Target, a cupin domain-containing protein from the Terrabacteria group: MRIYNNRNTHLFCGHWNGSPVEIGEAFLTEVSQTEVRHKHPYHEYYVVLEGEAELELEGQRVPLKAGSVVMVEPGEWHEVVAISAQGARWVIIKERSEPNSKIIQD
Starting binder, a 118-residue nanobody (VHH): QVQLVQSGGGLVQAGGSLRLSCAASVRISDLFSMGWYRQAPGKQRELVADIFDDGDTQYADSGKGRFTISRDNAKNTVYLQMNRLKPEDTAVYYCHALIPSPGATDAWGQGTQVTVSS

The two are predicted to dock like this:
């Protein structure tokens, strides 16, 4: 099983190693390290392990803190819009891993 | 955002060779992988070849033994050498990168047409 590891990001499974489900973990300190506003046709889950952040989900700001679990439904626009000064660490789970499934807002 | 700029491609006779290039706007050693997909008219986009951050490669069966992926980290560029080209290799070829972000993020090049005439 091929796993990507560096000091800030772990990509445990996805289309690159034959997994139908995508699972990764990251510790991030700046919004610029995250994806721009996007959507996809599958469920996605944020599981917050430490720190604080804010997710914008269909125009609503959803706070993320240690212990938070947030589900993004298929087709919902979302992006991380704030990360605490100490950073935040979370696991992202996507029910599908498809390399061309994301739609970015222009 | 990571930008991928492709060059190469074009029209070639069956049995010929082409080399595709893809330059990244970031250090490719910071990406999990780079590679190539292709899409023929009316077909789904399919993997051709990947090269991973540790230098390991994987190839789709359709090009195995004829195609070679390589990289030049100093130029932030990945290459696909395609030999003994067949008409069935005709497709738009897309450079792809897997970016380490929360989860994974895919980046795509603009695409380049490869046409193999009989």
């Amino acid at each position: 099983m091929r796993i990507y590891n560096n000091r800030n990001t772990h990509l445990f499974c996805g289309h690159w190693n034959g997994s139908p489900v995508e699972i990764g973990e990251a510790f991030l300190t700046e919004v610029s390290q995250t994806e721009v506003r996007h959507k996809h046709p599958y469920h996605e889950y944020y599981v917050v392990l430490e720190g604080e952040a804010e997710l914008e989900l269909e125009g609503q700001r959803v706070p993320l803190k240690a212990g938070s679990v947030v589900m993004v439904e298929p087709g919902e626009w979302h992006e991380v819009v704030a990360i605490s000064a100490q950073g935040a660490r979370w696991v992202i789970i996507k029910e599908r891993s498809e390399p061309n499934s994301k739609i970015i807002q222009d | 955002q990571v930008q991928l700029v492709q060059s190469g491609g074009g029209l070639v006779q069956a049995g010929g060779s082409l080399r595709l290039s893809c330059a990244a706007s970031v250090r490719i050693s910071d990406l999990f992988s780079m590679g190539w997909y292709r899409q023929a008219p009316g077909k789904q986009r399919e993997l051709v070849a990947d090269i991973f951050d540790d230098g390991d490669t994987q190839y789709a069966d359709s090009g195995k033994g004829r195609f070679t992926i390589s990289r030049d980290n100093a130029k932030n560029t990945v290459y696909l050498q395609m030999n003994r080209l067949k008409p069935e290799d005709t497709a738009v070829y897309y450079c792809h990168a897997l970016i380490p972000s929360p989860g994974a993020t895919d980046a795509w090049g603009q695409g380049t047409q490869v046409t193999v005439s009989s």

Cupins are built around a small beta-barrel. The binder here sits where loops meet strands: R2, I3, H15, W16, T34, E35, P99, N100 and K102 on the loops, and Y4, L11, E22, A26, L28, W90, I92 and K94 on the strands. It is a mixed surface, with nonpolar patches around L11/W16 and A26/L28/W90, and basic residues at R2, K94 and K102. Residues are numbered straight along each chain shown, not by an antibody scheme.

In the starting model, the binder's F32 (CDR1) covers the target's R2, I3, Y4, L11 and W16. In CDR2, F52, D54 and D56 gather around R2, with both aspartates forming salt bridges to it. CDR3 does much of the rest: L98 on L11 and W16, P102 on L28, T34 and W90, and D106 hydrogen bonding to H15. W108 and Y37, both framework, lie against P99.

Everything here, structures and binding effects alike, is a computer prediction, not a measurement. Each step is compared with "the parent", meaning the best design so far.

The first step is L to I at position 98, in CDR3. The parent's L98 rests against the target's L11 and W16. Against the parent, this substitution is predicted to leave a better binder, so I98 is carried forward. I98 now touches H15 and W16 instead of L11 and W16. The two side chains are equally greasy and differ only in where they branch, so a better fit of shape is the likely reason.

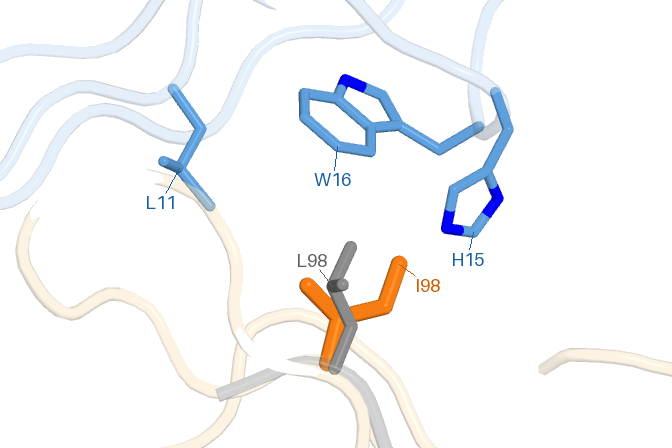
L to I at position 98, with the old side chain in gray, the new one in orange and the target's L11, H15 and W16 in blue. Throughout, dashed lines are the polar contacts of just the one model drawn; a bond that most other predictions lack is treated as absent in the text.

The next step combines L to R at 31 (CDR1), I to N at 98 and P to G at 102 (both CDR3). In the parent, L31 only grazes the target's Y4, I98 sits on H15 and W16, and P102 lies against A26, L28 and W90. Computationally, the binder carrying all three compares very unfavorably with the parent, which stays. The model finds no placement worth trusting, so there are no new contacts to read. Two of the substitutions strip nonpolar surface from nonpolar contacts, which may be the trouble, but the three can't be separated.

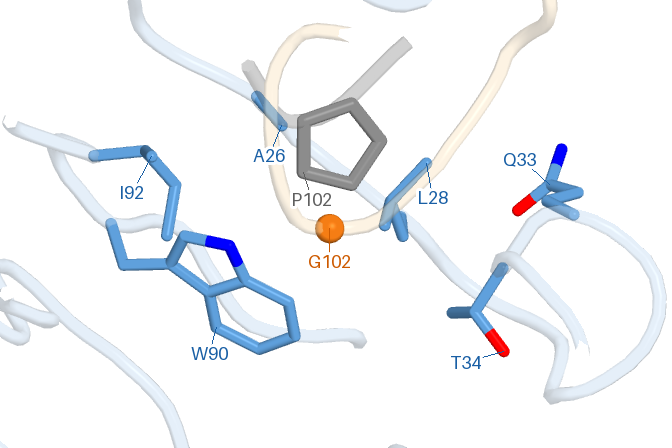
P to G at position 102, shown with the target's A26, L28, Q33, T34, W90 and I92.

Now P to V at 102 together with G to P at 103. P102 touches the target's A26, L28 and W90, while G103, having no side chain, only skims L11, E22, I92 and K94. The predicted interface of this pair is likely far better than the parent's, and both substitutions are kept. V102 meets G24, E25, A26 and I92, and P103 meets E35, I92 and K94. The gain comes despite two losses: the A104 backbone hydrogen bond to K94 and the T105 hydrogen bond to E35. Extra nonpolar contact probably outweighs them, though the pair doesn't show which residue matters more.

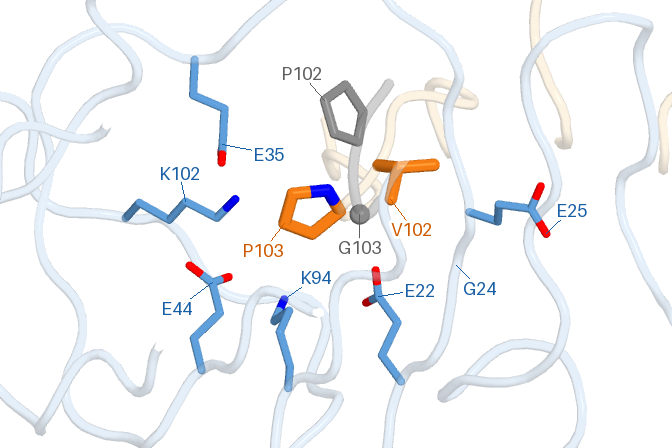
P to V at position 102 and G to P at position 103, with the target's E22, G24, E25, E35, E44, K94 and K102.

This step puts P back at 102 in place of V and changes D to M at 106. V102 touches the target's G24, E25, A26 and I92; D106 hydrogen bonds to H15 and rests on P99. In silico, the pair should lower affinity for the target, and by a lot, so the parent is unchanged. The predicted pose can't be relied on. M can't replace the charge or the hydrogen bond of D106, which is a plausible cause, but V102P came along with it and may share the blame.

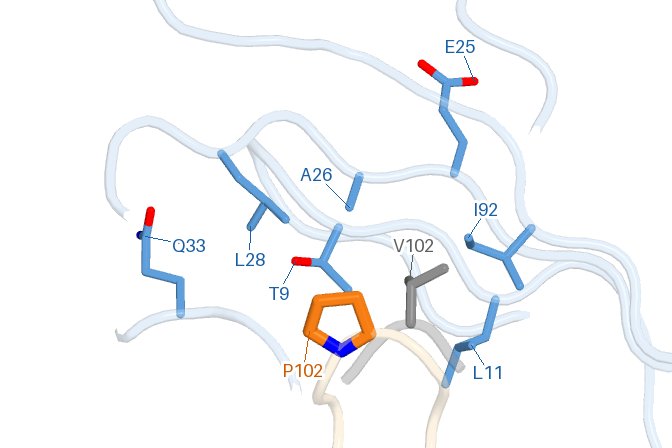
V to P at position 102, laid onto the earlier design's pose, with the target's T9, L11, E25, A26, L28, Q33 and I92.

Next come D to G at 53, in CDR2, and I to V at 98. D53 lies against the target's Y4, and I98 against H15 and W16. By prediction, the binder with both should bind the target far less avidly than the parent, which carries on as it was. Again the model gives no dependable arrangement. V is only slightly smaller than I, and D53 has just one contact to lose, so the contacts don't explain a drop this large.

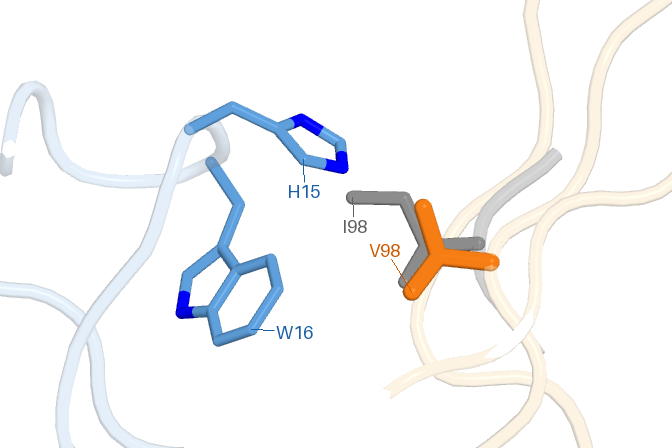
I to V at position 98, with the target's H15 and W16.

Three substitutions go in together here: D to N at 53, P to E at 103 and T to I at 105. D53 touches the target's Y4, P103 touches E35, I92 and K94, and T105 has no steady partner. With these installed, the binder is predicted to prove superior to the parent, and all three are carried forward. E103 forms a salt bridge with K94 and still lies along I92, though it also sits near the like-charged E22 and E44. I105 gains contact with T34 and E35, while N53 only brushes Y4. Elsewhere, S101 now hydrogen bonds to the backbone of Q33, H96 reaches P99 and V102 reaches L28; in exchange, I98 leaves H15, V102 leaves G24 and A104 leaves L11. The new charge pair with K94 is a likely contributor, but the three are not tested apart.

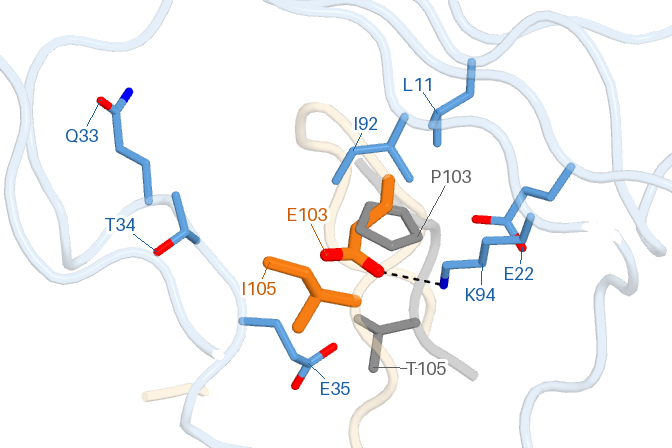
P to E at position 103 and T to I at position 105, with the target's L11, E22, Q33, T34, E35, I92 and K94.

Now F to L at 32 and S to G at 101. F32 is the broad CDR1 contact over the target's R2, I3, Y4, L11 and W16, and the side chain of S101 hydrogen bonds to the backbone of Q33. Against the parent, the pair is predicted to leave a much poorer binder, and the parent stays. No credible pose comes out. L gives up the aromatic ring and G gives up the hydroxyl, so either loss could matter, and this step can't say which does.

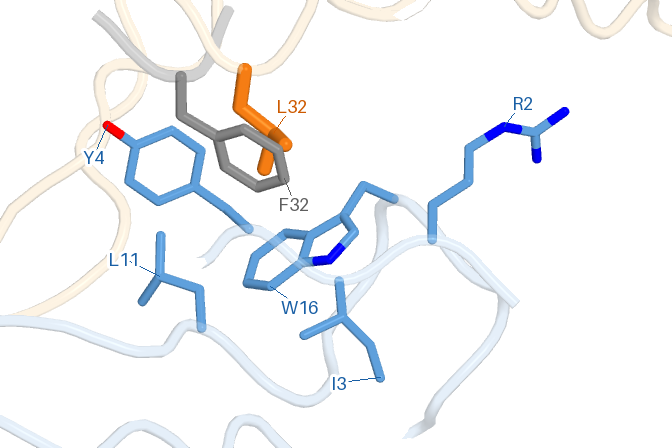
F to L at position 32, with the target's R2, I3, Y4, L11 and W16.

This step takes Q to L at 58 (CDR2), E to Y at 103 and A to Y at 104. Q58 makes only slight contact with the target's W16. E103 has its salt bridge with K94 and contact with I92, and A104 lies against W16 while its backbone hydrogen bonds to E22 and K102. Computationally, the triple binds very unfavorably compared with the parent, so nothing changes. The model can't place the variant with confidence. Y at 103 has no charge to pair with K94, and Y at 104 is far bulkier than A; both are fair suspects, neither proven.

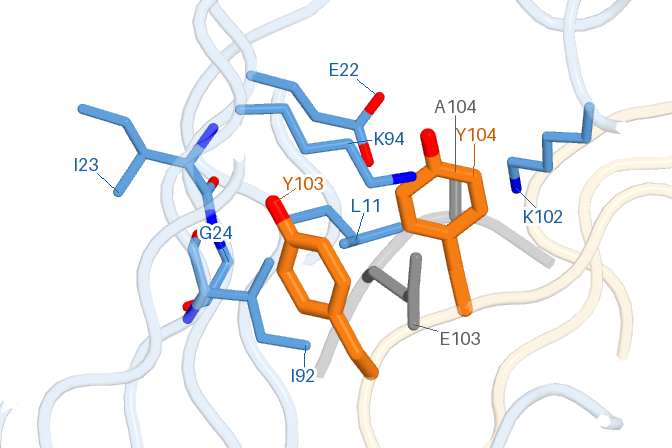
E to Y at position 103 and A to Y at position 104, laid onto the earlier design's pose, with the target's L11, E22, I23, G24, I92, K94 and K102.

P to V at 100 and D to L at 106 come next. P100 rests on the target's Y4. D106 in the current parent touches P99 and forms a salt bridge with K102. The predicted interface is likely far worse than the parent's, and the parent holds. There is no trustworthy pose to inspect. V at 100 stays nonpolar, whereas L at 106 removes a charge that faces a lysine, so the second looks the more costly, but that is only an inference from a paired change.

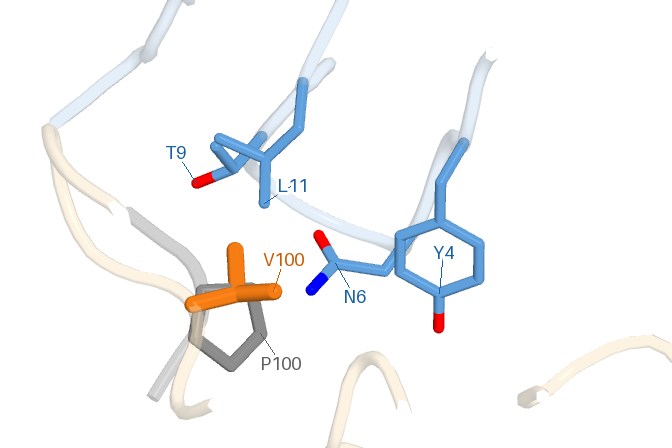
P to V at position 100, with the target's Y4, N6, T9 and L11.

V to P at 102 is now tried alone, with E rather than P at 103. V102 touches the target's E25, A26, L28, W90, V91 and I92. In silico, this substitution should lower affinity for the target, a plain drop rather than a collapse, and V102 stays. P102 keeps every one of those contacts except V91, and N53 settles more firmly on Y4. So the contact pattern hardly accounts for the loss; it shows only that V is predicted to do better than P here.

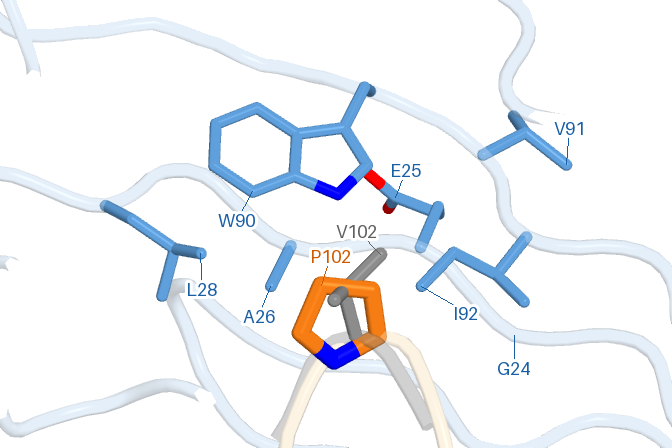
V to P at position 102, with the target's G24, E25, A26, L28, W90, V91 and I92.

Here F to H at 32 is paired with F to Y at 52. F32 covers the target's R2, I3, Y4, L11 and W16, and F52, in CDR2, touches R2 and W16. The binder with both is expected to bind the target far less avidly than the parent, which remains. H32 keeps Y4, L11 and W16 and adds a hydrogen bond to W16, but loses R2 and I3. Y52 touches just what F52 did. Nearby, D54 loses its salt bridge with R2, D56 loses some contact with R2, and R45 comes away from N100. H is smaller and more polar than F, which probably suits this patch less well.

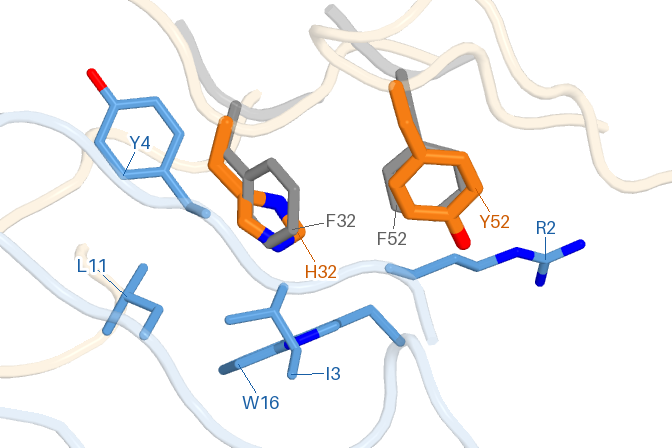
F to H at position 32 and F to Y at position 52, with the target's R2, I3, Y4, L11 and W16.

F to Y at 52 then goes in by itself, with F52 again on the target's R2 and W16. With it installed, the binder is predicted to prove equivalent to the parent, so the parent keeps F52. Y52 holds the same two contacts, and the ring is preserved with only a hydroxyl added. This also helps with the previous step: since F52Y alone is about neutral, most of that large loss probably traces to F32H.

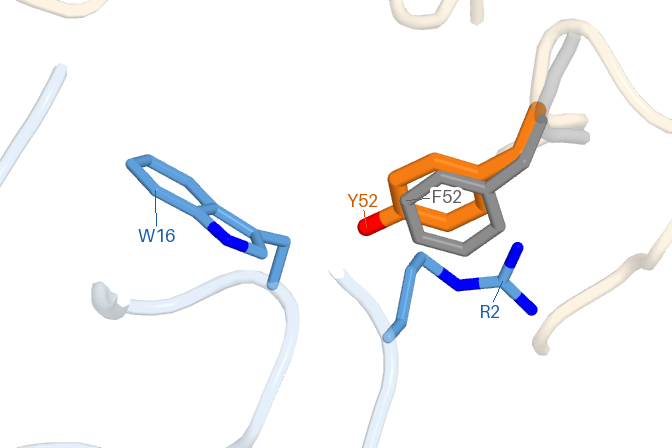
F to Y at position 52, with the target's R2 and W16.

This step joins D to L at 56 with V to P at 102. D56, in CDR2, touches the target's R2 and forms a salt bridge with it; V102 has the strand contacts already described. Against the parent, the pair is predicted to leave a poorer binder, by a plain margin, and is not kept. L56 still touches R2 but has no charge to offer it. P102 again loses only V91. D106 swaps its salt bridge with K102 for a hydrogen bond to H15, I98 regains H15 and N53 regains Y4. V102P is already unfavorable alone, so how much D56L adds is unclear.

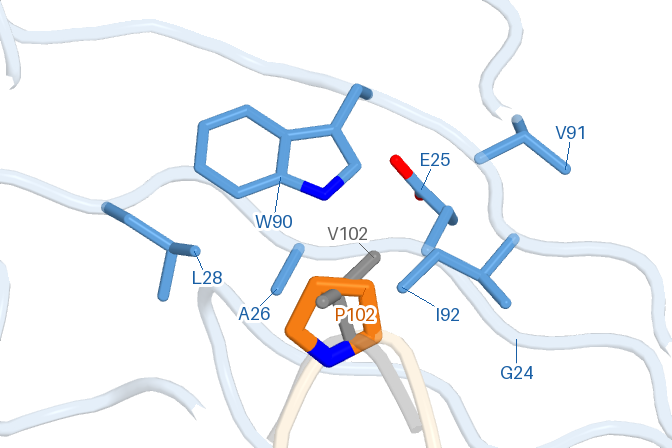
V to P at position 102, with the target's G24, E25, A26, L28, W90, V91 and I92.

I to E at 98 is a single substitution. In the parent, I98 has only light contact with the target's L11, H15 and W16. Computationally, the E98 binder compares very unfavorably with the parent, which stays. No reliable pose emerges. With nothing else changed, the predicted loss belongs to this position, and the likely reason is that a negative charge sits poorly beside nonpolar L11 and W16.

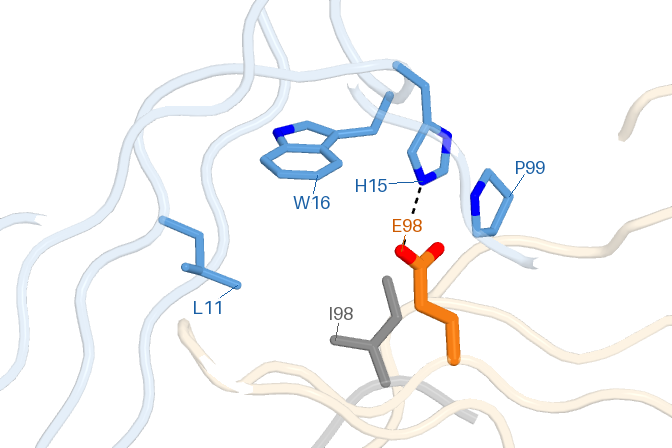
I to E at position 98, with the target's L11, H15, W16 and P99.

Three neighbors in CDR3 change next: I to N at 98, P to Q at 100 and S to L at 101. I98 lightly touches the target's L11, H15 and W16, P100 rests on Y4, and S101 hydrogen bonds to the backbone of Q33. The interface is likely far worse than the parent's, by prediction, and the parent stands. The model doesn't settle on a believable pose. Two nonpolar side chains become polar, and the one that hydrogen bonds becomes greasy, so each change is a poor match for what it replaces, but their shares are unknown.

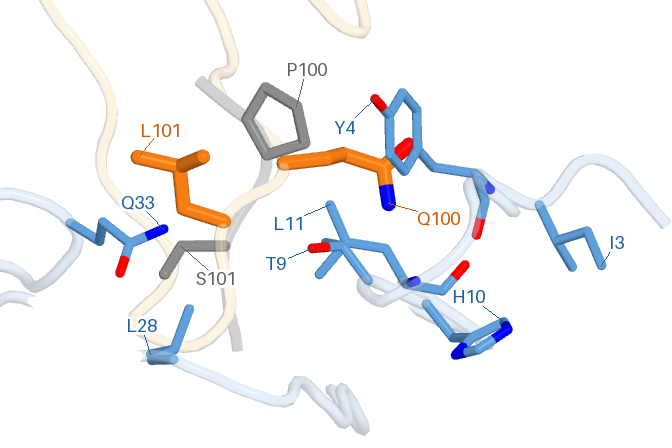
P to Q at position 100 and S to L at position 101, laid onto the earlier design's pose, with the target's I3, Y4, T9, H10, L11, L28 and Q33.

D to N at 56 is tried alone. D56 has its contact and salt bridge with the target's R2. In silico, this substitution should not alter affinity for the target noticeably, so D56 stays. N56 has only a faint contact with R2 and no salt bridge; R45 also loses N100, while I98 gains H15. D54 still pairs with R2, which may be why the lost charge costs so little.

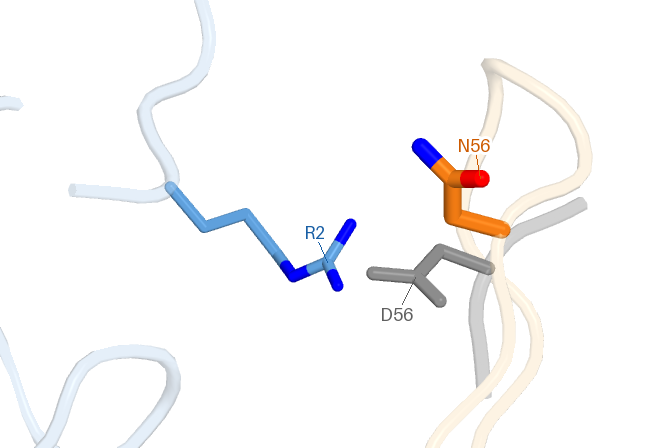
D to N at position 56, with the target's R2.

The last step combines F to L at 32, D to N at 56 and I to L at 105. F32 covers the target's R2, I3, Y4, L11 and W16, D56 pairs with R2, and I105 touches T34 and E35. This binder should bind the target far less avidly than the parent, according to the prediction, and the parent is kept. The pose is again too uncertain to read. D56N is about neutral alone, so suspicion falls on F32L, I105L or the two together. Losing the aromatic ring at 32 is the bigger chemical change.

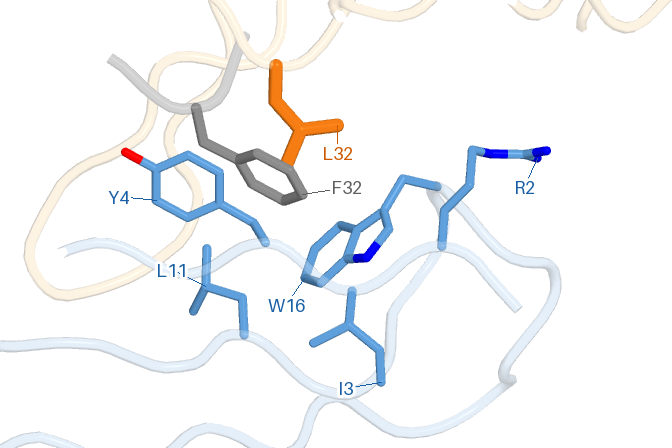
F to L at position 32, with the target's R2, I3, Y4, L11 and W16.

The best design overall is therefore the one with N53, I98, V102, E103 and I105, predicted to bind far better than the start: QVQLVQSGGGLVQAGGSLRLSCAASVRISDLFSMGWYRQAPGKQRELVADIFNDGDTQYADSGKGRFTISRDNAKNTVYLQMNRLKPEDTAVYYCHAIIPSVEAIDAWGQGTQVTVSS

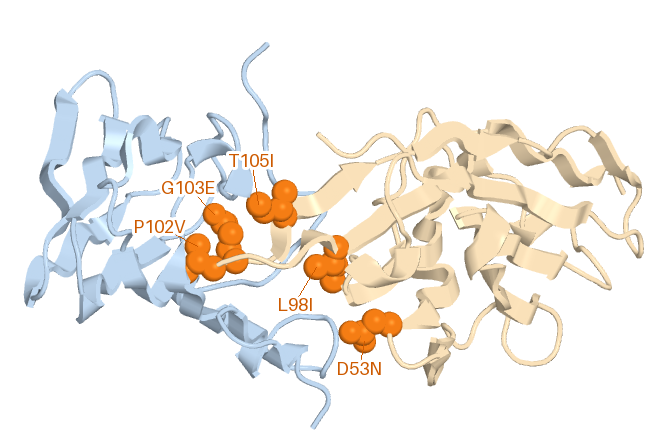
The whole final complex, with the target in pale blue, the binder in pale orange and the side chains that differ from the start as orange spheres.

So what does this target want from a binder? The predictions favor an aromatic F at 32, spread over R2, I3, Y4, L11 and W16. L and H there appear only in combinations that fall badly, with H the clearer case because its partner is neutral alone. At 98, keep a nonpolar side chain, with I favored over L, and avoid a negative charge; N and V also sit in losing combinations, but aren't isolated.

Along the strands, V at 102 is favored over P, even though their contacts look much alike. E at 103 offers K94 a salt bridge, and I at 105 covers T34 and E35; both arrive in a winning group, so their separate worth is unproven. Keeping A at 104, S at 101, P at 100 and D at 106 is the cautious choice: every change tried there lands in a combination that does much worse, though never alone. For D106, the charge facing K102 is a sensible thing to protect.

CDR2 is more forgiving. F or Y serves equally at 52, and D or N at 56, while L at 56 is unresolved. At 53, N belongs to a winning group and G to a losing one. D54, which pairs with R2, and the framework contacts of Y37 and W108 at P99 are never varied, so their importance is read from the model alone.

In short, the predictions favor an aromatic ring and a nonpolar CDR3 side chain near W16, a branched nonpolar residue against A26 and L28, and acids facing R2, K94 and K102. What they advise against most clearly is a negative charge at 98.